Design review: a 65-residue minibinder against a short-chain dehydrogenase/reductase

The target is a short-chain dehydrogenase/reductase (SDR) from Novosphingobium, and the chain used may be only one domain of it.
Target sequence: MTSSIPATTPAEHERVQRLQSMSADKIAPLVAYLASDLSKDVTNQIFAVRKNEIALFCKPRPIRSMTKVEGWTPEAIAHELVPSFRSSFARADEVSAHVFPYDAI
Starting binder sequence: SMYDEIVSRIEEMFNDPDEKLIRIDFPKGKAAWLYLYEDEKGKYAVIISVDDAENAEPPFVYKLN

Folding the sequences together gives this model.
């Protein structure tokens, strides 16, 4: 459900649609904050903006590793590393489709 | 103003279907990487702040030819 605010005139309708849509106006405030001196201690952070929601990502951490003392080749990656890591790969539809497991408001 | 320039730059990104990654540089060596994504629920942006833009590389994505 995208709207709980009724629109009664054409101008009010356009304003409600803009407030509930994704646009540059939703992204620019965070970017401007980061450009300003107000953010001098905010660095190496990963944010997401969708509509009126700003989210903070955790930083990536390794979840699996494998060492090959003699070094890696593409063939060794295919035959040794990938079969081991595959169960931990994100599903293709999750990586491309499901950054947010919840709906924006 | 800087704010207006930021808005204009992001609008250019929104209007170009092939532009999904930009870097916006700020004074004092600061920058932000801006990634635009879309899933079945709509568009969203990922923003990564950077304090040392001169030596920073994109953390996740280079454009591929």
Nothing here has been tested at the bench: the structures and the outcomes alike are model-based predictions.

1. The first variant carried E11S, which replaced a charged side chain in the binder's helix 1 with a small polar one. The starting design was the template, and the model did not place it reliably on the target, so nothing firm can be said about what Glu11 touched. In the E11S variant, recognition of the target was predicted to be about the same as before. Ser11 had no dependable placement either, so the contacts offer no explanation. The template stayed as it was.

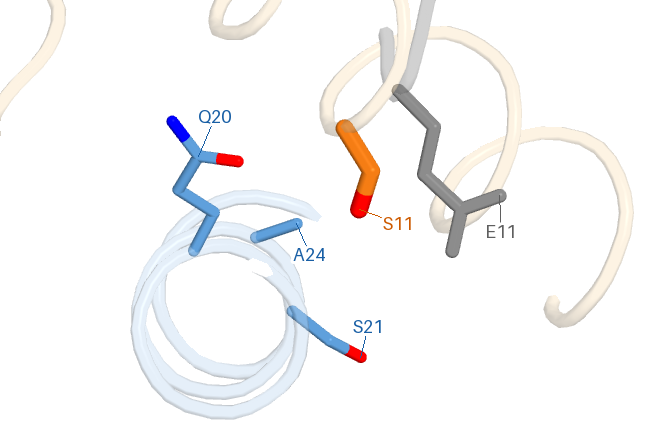
E11S in close-up, with the old side chain in gray, the new one in orange and target residues Gln20, Ser21 and Ala24 in blue. Each close-up shows one of several predicted models, with close polar atoms joined by dashes; the discussion ignores those that don't recur across predictions.

2. The next variant combined K30P, in strand 2 of the binder, with E40Q, in a loop. Contacts of Lys30 and Glu40 were unknown, because the template still lacked a trustworthy placement. With K30P and E40Q applied, binding to the target was presumably reduced. The new residues could not be placed with confidence. Proline fits poorly within most strands, so K30P may have disturbed the binder's own fold, but the two mutations were not separated. The template was kept.

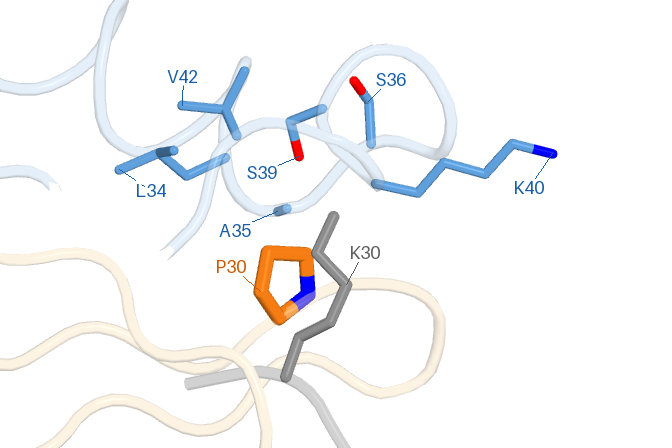
K30P in close-up, with target residues Leu34, Ala35, Ser36, Ser39, Lys40 and Val42.

3. V46T exchanged an aliphatic residue in strand 3 of the binder for one of similar size bearing a hydroxyl. What Val46 touched in the template was again unknown. V46T was predicted to be neutral for binding. With no reliable placement before or after, this says little about whether the position tolerates polarity at a formed interface. The template did not change.

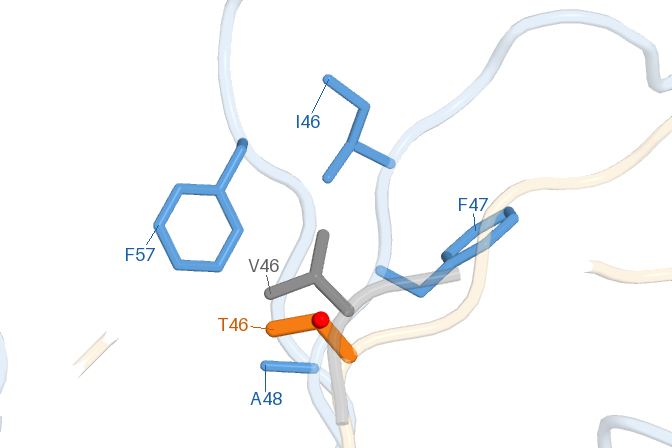
V46T in close-up, with target residues Ile46, Phe47, Ala48 and Phe57.

4. F14H put an imidazole in place of a phenyl ring in helix 1 of the binder. The contacts of Phe14 could not be read from the template. In the F14H variant, recognition of the target was predicted to be no better and no worse. His14 was not placed dependably, so the result does not show which ring suits the site. The template was retained.

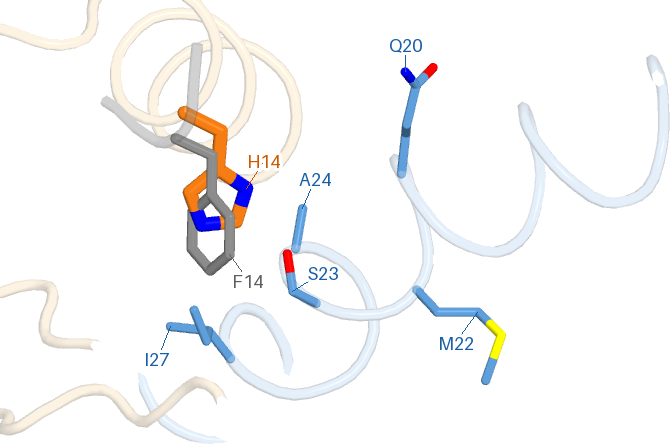
F14H in close-up, with target residues Gln20, Met22, Ser23, Ala24 and Ile27.

5. V50S shortened a side chain in strand 3 of the binder and made it polar. The partners of Val50 were as uncertain as those of the earlier positions. With V50S applied, binding to the target was presumably maintained at the template's level. Ser50 had no trustworthy contacts, and the cause of the unchanged result remains open. The template carried over.

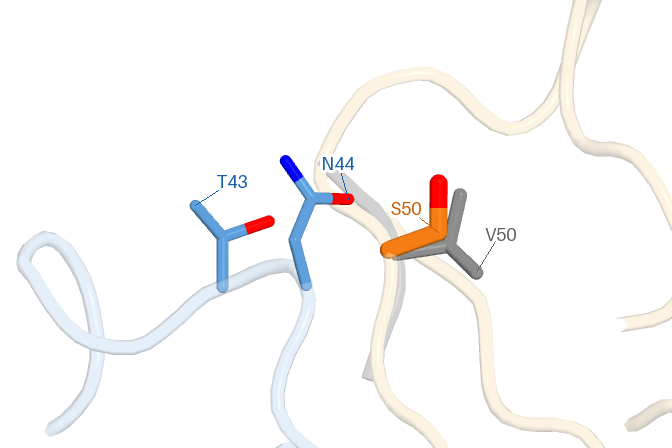
V50S in close-up, with target residues Thr43 and Asn44.

6. Two mutations came together here: I6Y in helix 1 of the binder, and K63S in a loop near its C-terminus. Neither Ile6 nor Lys63 had known contacts in the template. The I6Y and K63S pair was a predicted gain for binding, and the model now placed the binder on the target with confidence. Tyr6 lay against target Val31, Ala32 and Ala35, while Ser63 made only a faint contact with target Glu94. An aromatic ring probably suits that apolar patch, although the pairing leaves the credit unassigned. This variant became the template.

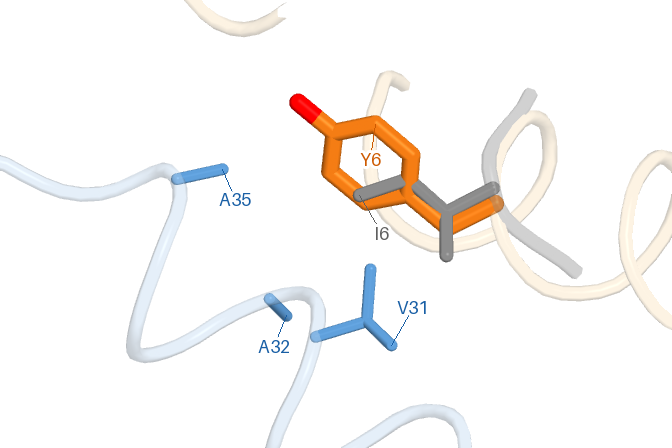
I6Y in close-up, with the old binder laid onto the new pose and target residues Val31, Ala32 and Ala35.

7. A45I enlarged a side chain in strand 3 of the binder. In the template, Ala45 rested on target Ile27, and its backbone hydrogen-bonded with the backbone of target Val49. In the A45I variant, recognition of the target was predicted to be better. Ile45 kept both interactions, and binder Leu34 newly met target Val31. Against that, Phe14 left Ile27, Asp39 lost a hydrogen bond to Ser96, and Lys41 moved off Asp103. The contact changes do not clearly explain the gain; the larger apolar surface of isoleucine may have helped. A45I was carried forward.

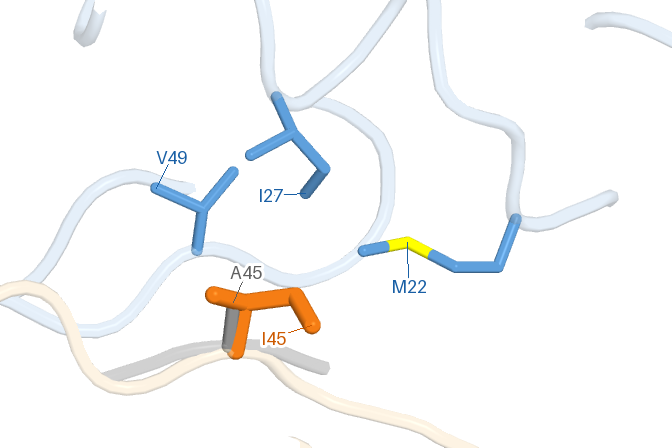
A45I in close-up, with target residues Met22, Ile27 and Val49.

8. Y6F and I10V both altered helix 1 of the binder. Tyr6 sat against target Val31, Ala32 and Ala35, and Ile10 covered Ala24, Ile27 and Ala28. With Y6F and I10V applied, binding to the target was presumably enhanced. Phe6 touched the same three residues as Tyr6, whereas Val10 kept Ala24 and Ile27 but not Ala28. The binder also shifted on the target: Lys30 gained a hydrogen bond to the backbone of Val42 and a contact with Thr43, and Ile45 reached Arg50. Phe14 lost Ala24, Leu34 lost Val31, and Tyr44 lost Arg50. Dropping a hydroxyl beside an apolar surface may have helped, but the mutations and the shift cannot be untangled. Both mutations entered the template.

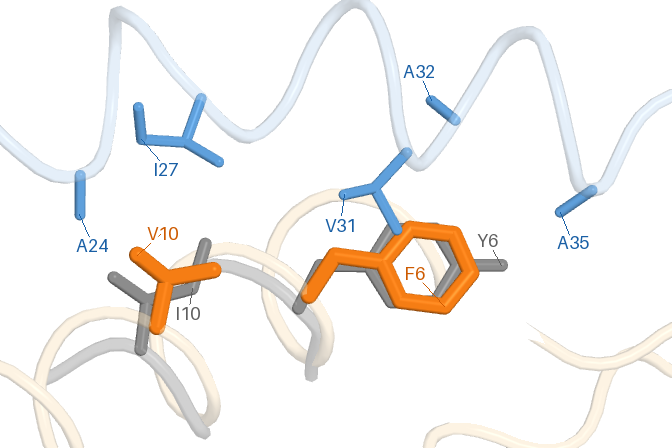
Y6F and I10V in close-up, with the old binder laid onto the new pose and target residues Ala24, Ile27, Val31, Ala32 and Ala35.

9. K43N replaced a positive charge in strand 3 of the binder with a neutral, polar amide. Lys43 held no lasting contact with the target. K43N was a predicted gain for binding. Asn43 made a faint contact with target Lys51, and binder Phe14 regained Ala24. Removing a lysine close to another lysine may have eased charge repulsion. K43N joined the template.

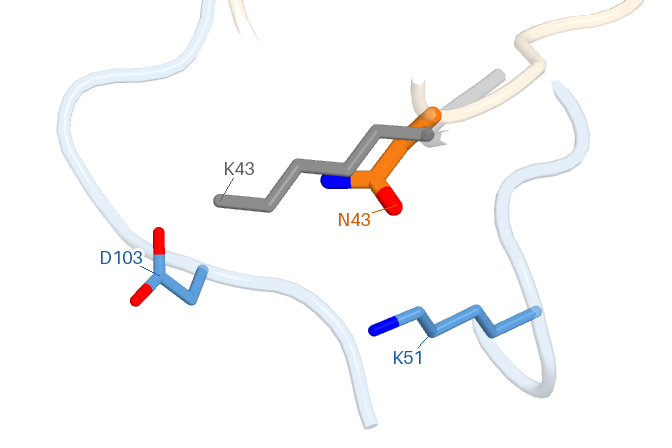
K43N in close-up, with target residues Lys51 and Asp103.

10. Y37W, in strand 2 of the binder, was paired with D52E, in strand 3. Tyr37 lay on target Ser96, and Asp52 made slight contact with target Thr43. In the Y37W and D52E variant, recognition of the target was predicted to be intact but not improved. Trp37 spread over Val95, Ser96 and Val99, and Glu52 touched Thr43 as lightly as Asp52 had. Binder Glu11 gained Ala24, while Glu40 lost Val95 and its hydrogen bond to the backbone of Ala97. The broader ring's extra contacts may have been offset by those losses. The template was left unchanged.

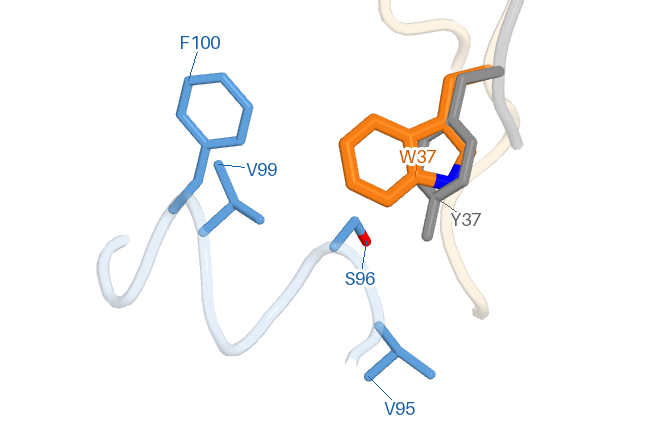
Y37W in close-up, with target residues Val95, Ser96, Val99 and Phe100.

11. F14W enlarged the aromatic ring in helix 1 of the binder, and Y44K put a positive charge in strand 3. Phe14 covered target Ser23 and Ala24, and Tyr44 lightly touched Ser23, Val49 and Arg50. With F14W and Y44K applied, binding to the target was presumably reduced. Trp14 kept Ser23 but lost Ala24, Lys44 had the same light contacts as Tyr44, and Glu11 gave up its hydrogen bond to Ser21. A lysine near target Arg50 is a plausible electrostatic cost, though the bulkier ring could equally be at fault. The template stood.

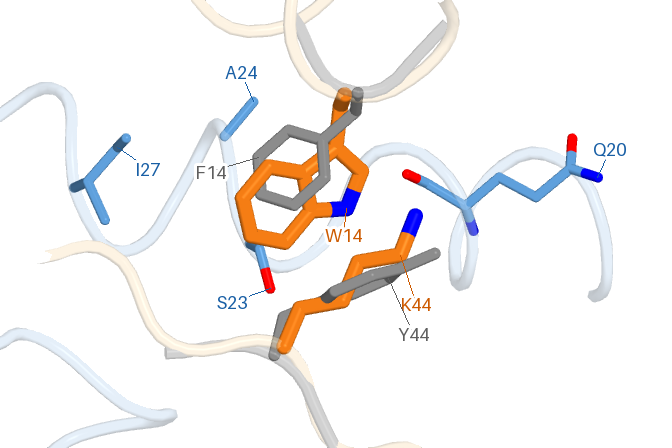
F14W and Y44K in close-up, with target residues Gln20, Ser23, Ala24 and Ile27.

12. Y3H, near the start of helix 1 of the binder, was tried with D39Y, in strand 2. Tyr3 covered target Ala28, Pro29 and Ala32, and Asp39 only grazed Ser96. The Y3H and D39Y pair was a predicted loss for binding. His3 retained Ala28 alone. Tyr39 lay against Arg50 and hydrogen-bonded to it, and its backbone hydrogen-bonded to Ser96. Ile45 also gained Ala48, but Glu40 lost Val95 and its hydrogen bonds to Ser96 and to the backbone of Ala97. The smaller, more polar ring at position 3 probably suited its apolar neighbors less well, yet the disruption around Glu40 may matter as much. The template was not altered.

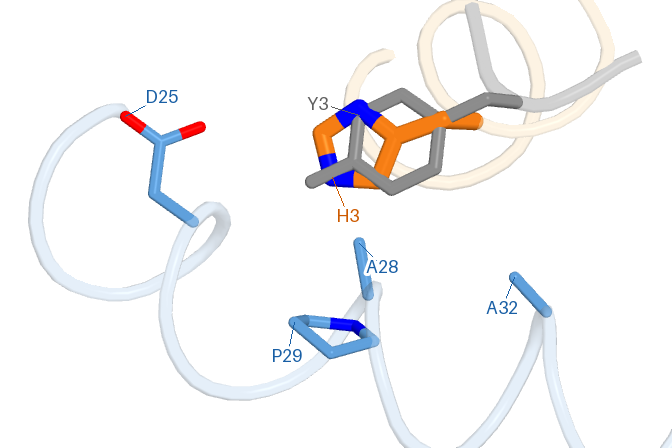
Y3H in close-up, with target residues Asp25, Ala28, Pro29 and Ala32.

13. V10I, in helix 1 of the binder, came with I48V, in strand 3. Val10 lay against target Ala24 and Ile27. Ile48 covered Leu30, and its backbone hydrogen-bonded with the backbone of Phe47. In the V10I and I48V variant, recognition of the target was predicted to be intact. Ile10 added Ala28 and Val31, Val48 kept both of the interactions at its site, and Tyr3 lost Pro29. Both swaps preserved aliphatic character, which may be why little changed. The template remained in place.

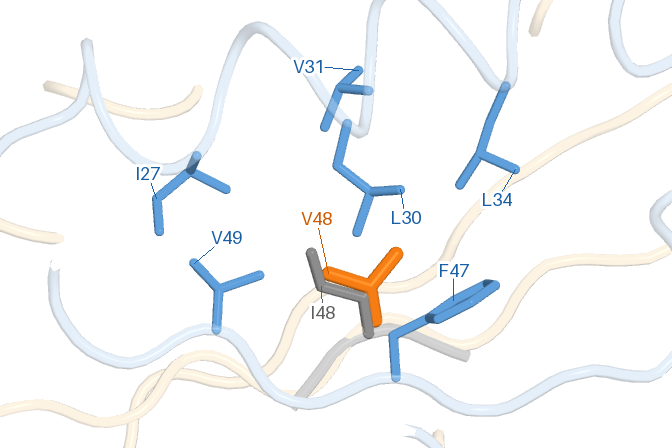
I48V in close-up, with target residues Ile27, Leu30, Val31, Leu34, Phe47 and Val49.

14. E11A and L64A trimmed two binder side chains, one in helix 1 and one in the C-terminal loop. Glu11 touched target Ser21 and hydrogen-bonded to it, and Leu64 rested on Val99. With E11A and L64A applied, binding to the target was presumably maintained. Ala11 made only a passing contact with Ala24, and Ala64 had no lasting contact. The lost interactions may therefore contribute little in the model, at least as a pair. The template persisted.

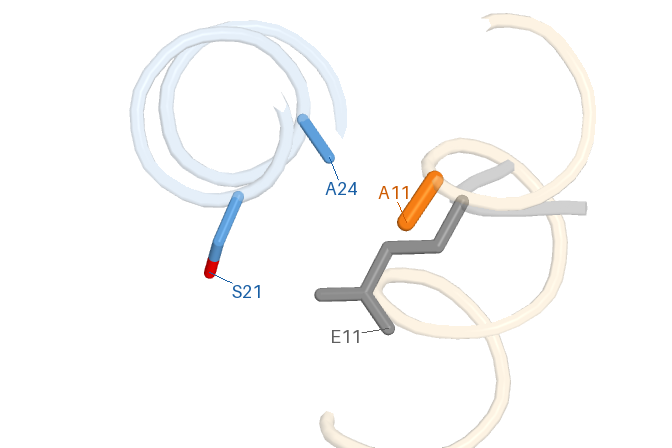
E11A in close-up, with target residues Ser21 and Ala24.

15. F60Y added a hydroxyl to an aromatic ring in a loop of the binder. Phe60 had no lasting contact with the target. F60Y was predicted to be binding-neutral. Tyr60 likewise found no stable partner, although Phe14 lost its contact with Ala24. A side chain largely clear of the target would be expected to have little direct effect. The template was unaffected.

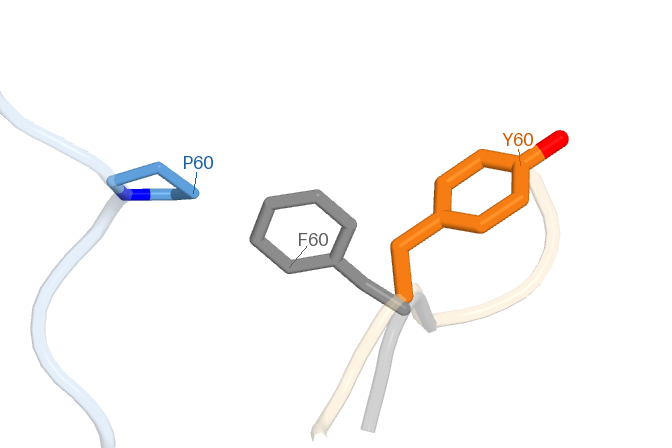
F60Y in close-up, with target residue Pro60.

16. E11N and F14L again altered helix 1 of the binder. Glu11 hydrogen-bonded to target Ser21 and lay against it, and Phe14 covered Ser23 and Ala24. In the E11N and F14L variant, recognition of the target was predicted to be intact. Asn11 touched Gln20 and Ala24 lightly, without the hydrogen bond to Ser21, while Leu14 kept both of Phe14's contacts. Leucine is also apolar, which may explain why it could stand in for phenylalanine. The template was not replaced.

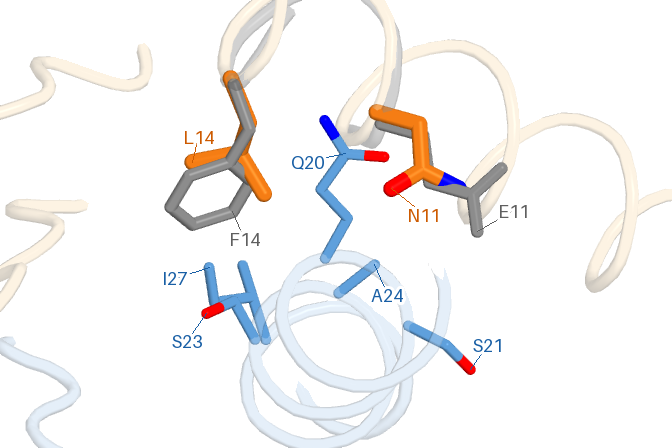
F14L and E11N in close-up, with target residues Gln20, Ser21, Ser23, Ala24 and Ile27.

The best design overall was the one that took up K43N. Relative to the start it carried I6F, I10V, K43N, A45I and K63S, and its predicted binding was far better.
Final binder sequence: SMYDEFVSRVEEMFNDPDEKLIRIDFPKGKAAWLYLYEDEKGNYIVIISVDDAENAEPPFVYSLN

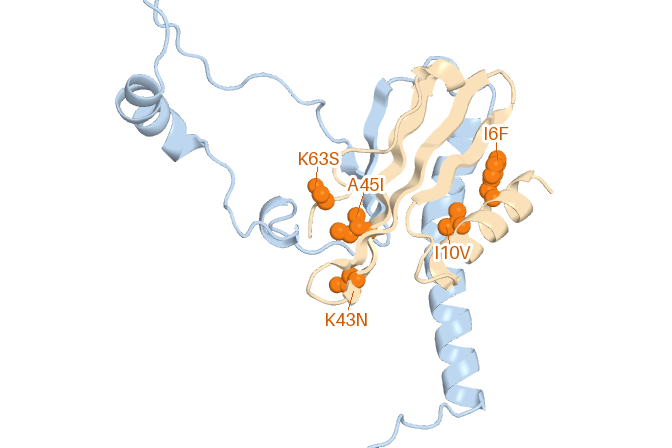
The whole final complex, with the target in pale blue, the binder in pale orange and the side chains that differ from the start as orange spheres.

What this target wants from a binder

The predictions favor an apolar helix face against target residues 24 to 35. Positions 3, 6, 7, 10 and 14 of the binder carry it. Position 6 appears to suit an aromatic ring, and phenylalanine is the current choice. Position 10 accepts valine or isoleucine. Position 14 seems to accept phenylalanine or leucine, while tryptophan is doubtful because it was tried only alongside Y44K. Tyrosine is the safer choice at position 3, since histidine was part of a weaker pair.

Strand 3 supplies the second half of the interface. Val46, Ile48 and Val50 pair through their backbones with target residues 44 to 49, and their side chains cover Ile27, Leu30 and Leu34. Isoleucine at position 45 was favored on its own, and position 48 tolerates valine. The polar swaps at 46 and 50 were tried before the binder had a reliable placement, so they neither support nor exclude polarity there.

Around this core, charge and hydrogen bonding should match the target. Lys28 and Lys41 form modelled salt bridges with Asp37 and Asp103, Lys30 hydrogen-bonds around Leu34, Ser39 and Val42, and Glu40 does so at Ser96 and Ala97. These are sensible to keep, although their individual worth was not isolated. Asparagine was favored over lysine at position 43, near target Lys51, and extra positive charge near Arg50 is best avoided. Positions 11, 37, 60 and 64 look more permissive and are reasonable places to vary for other purposes.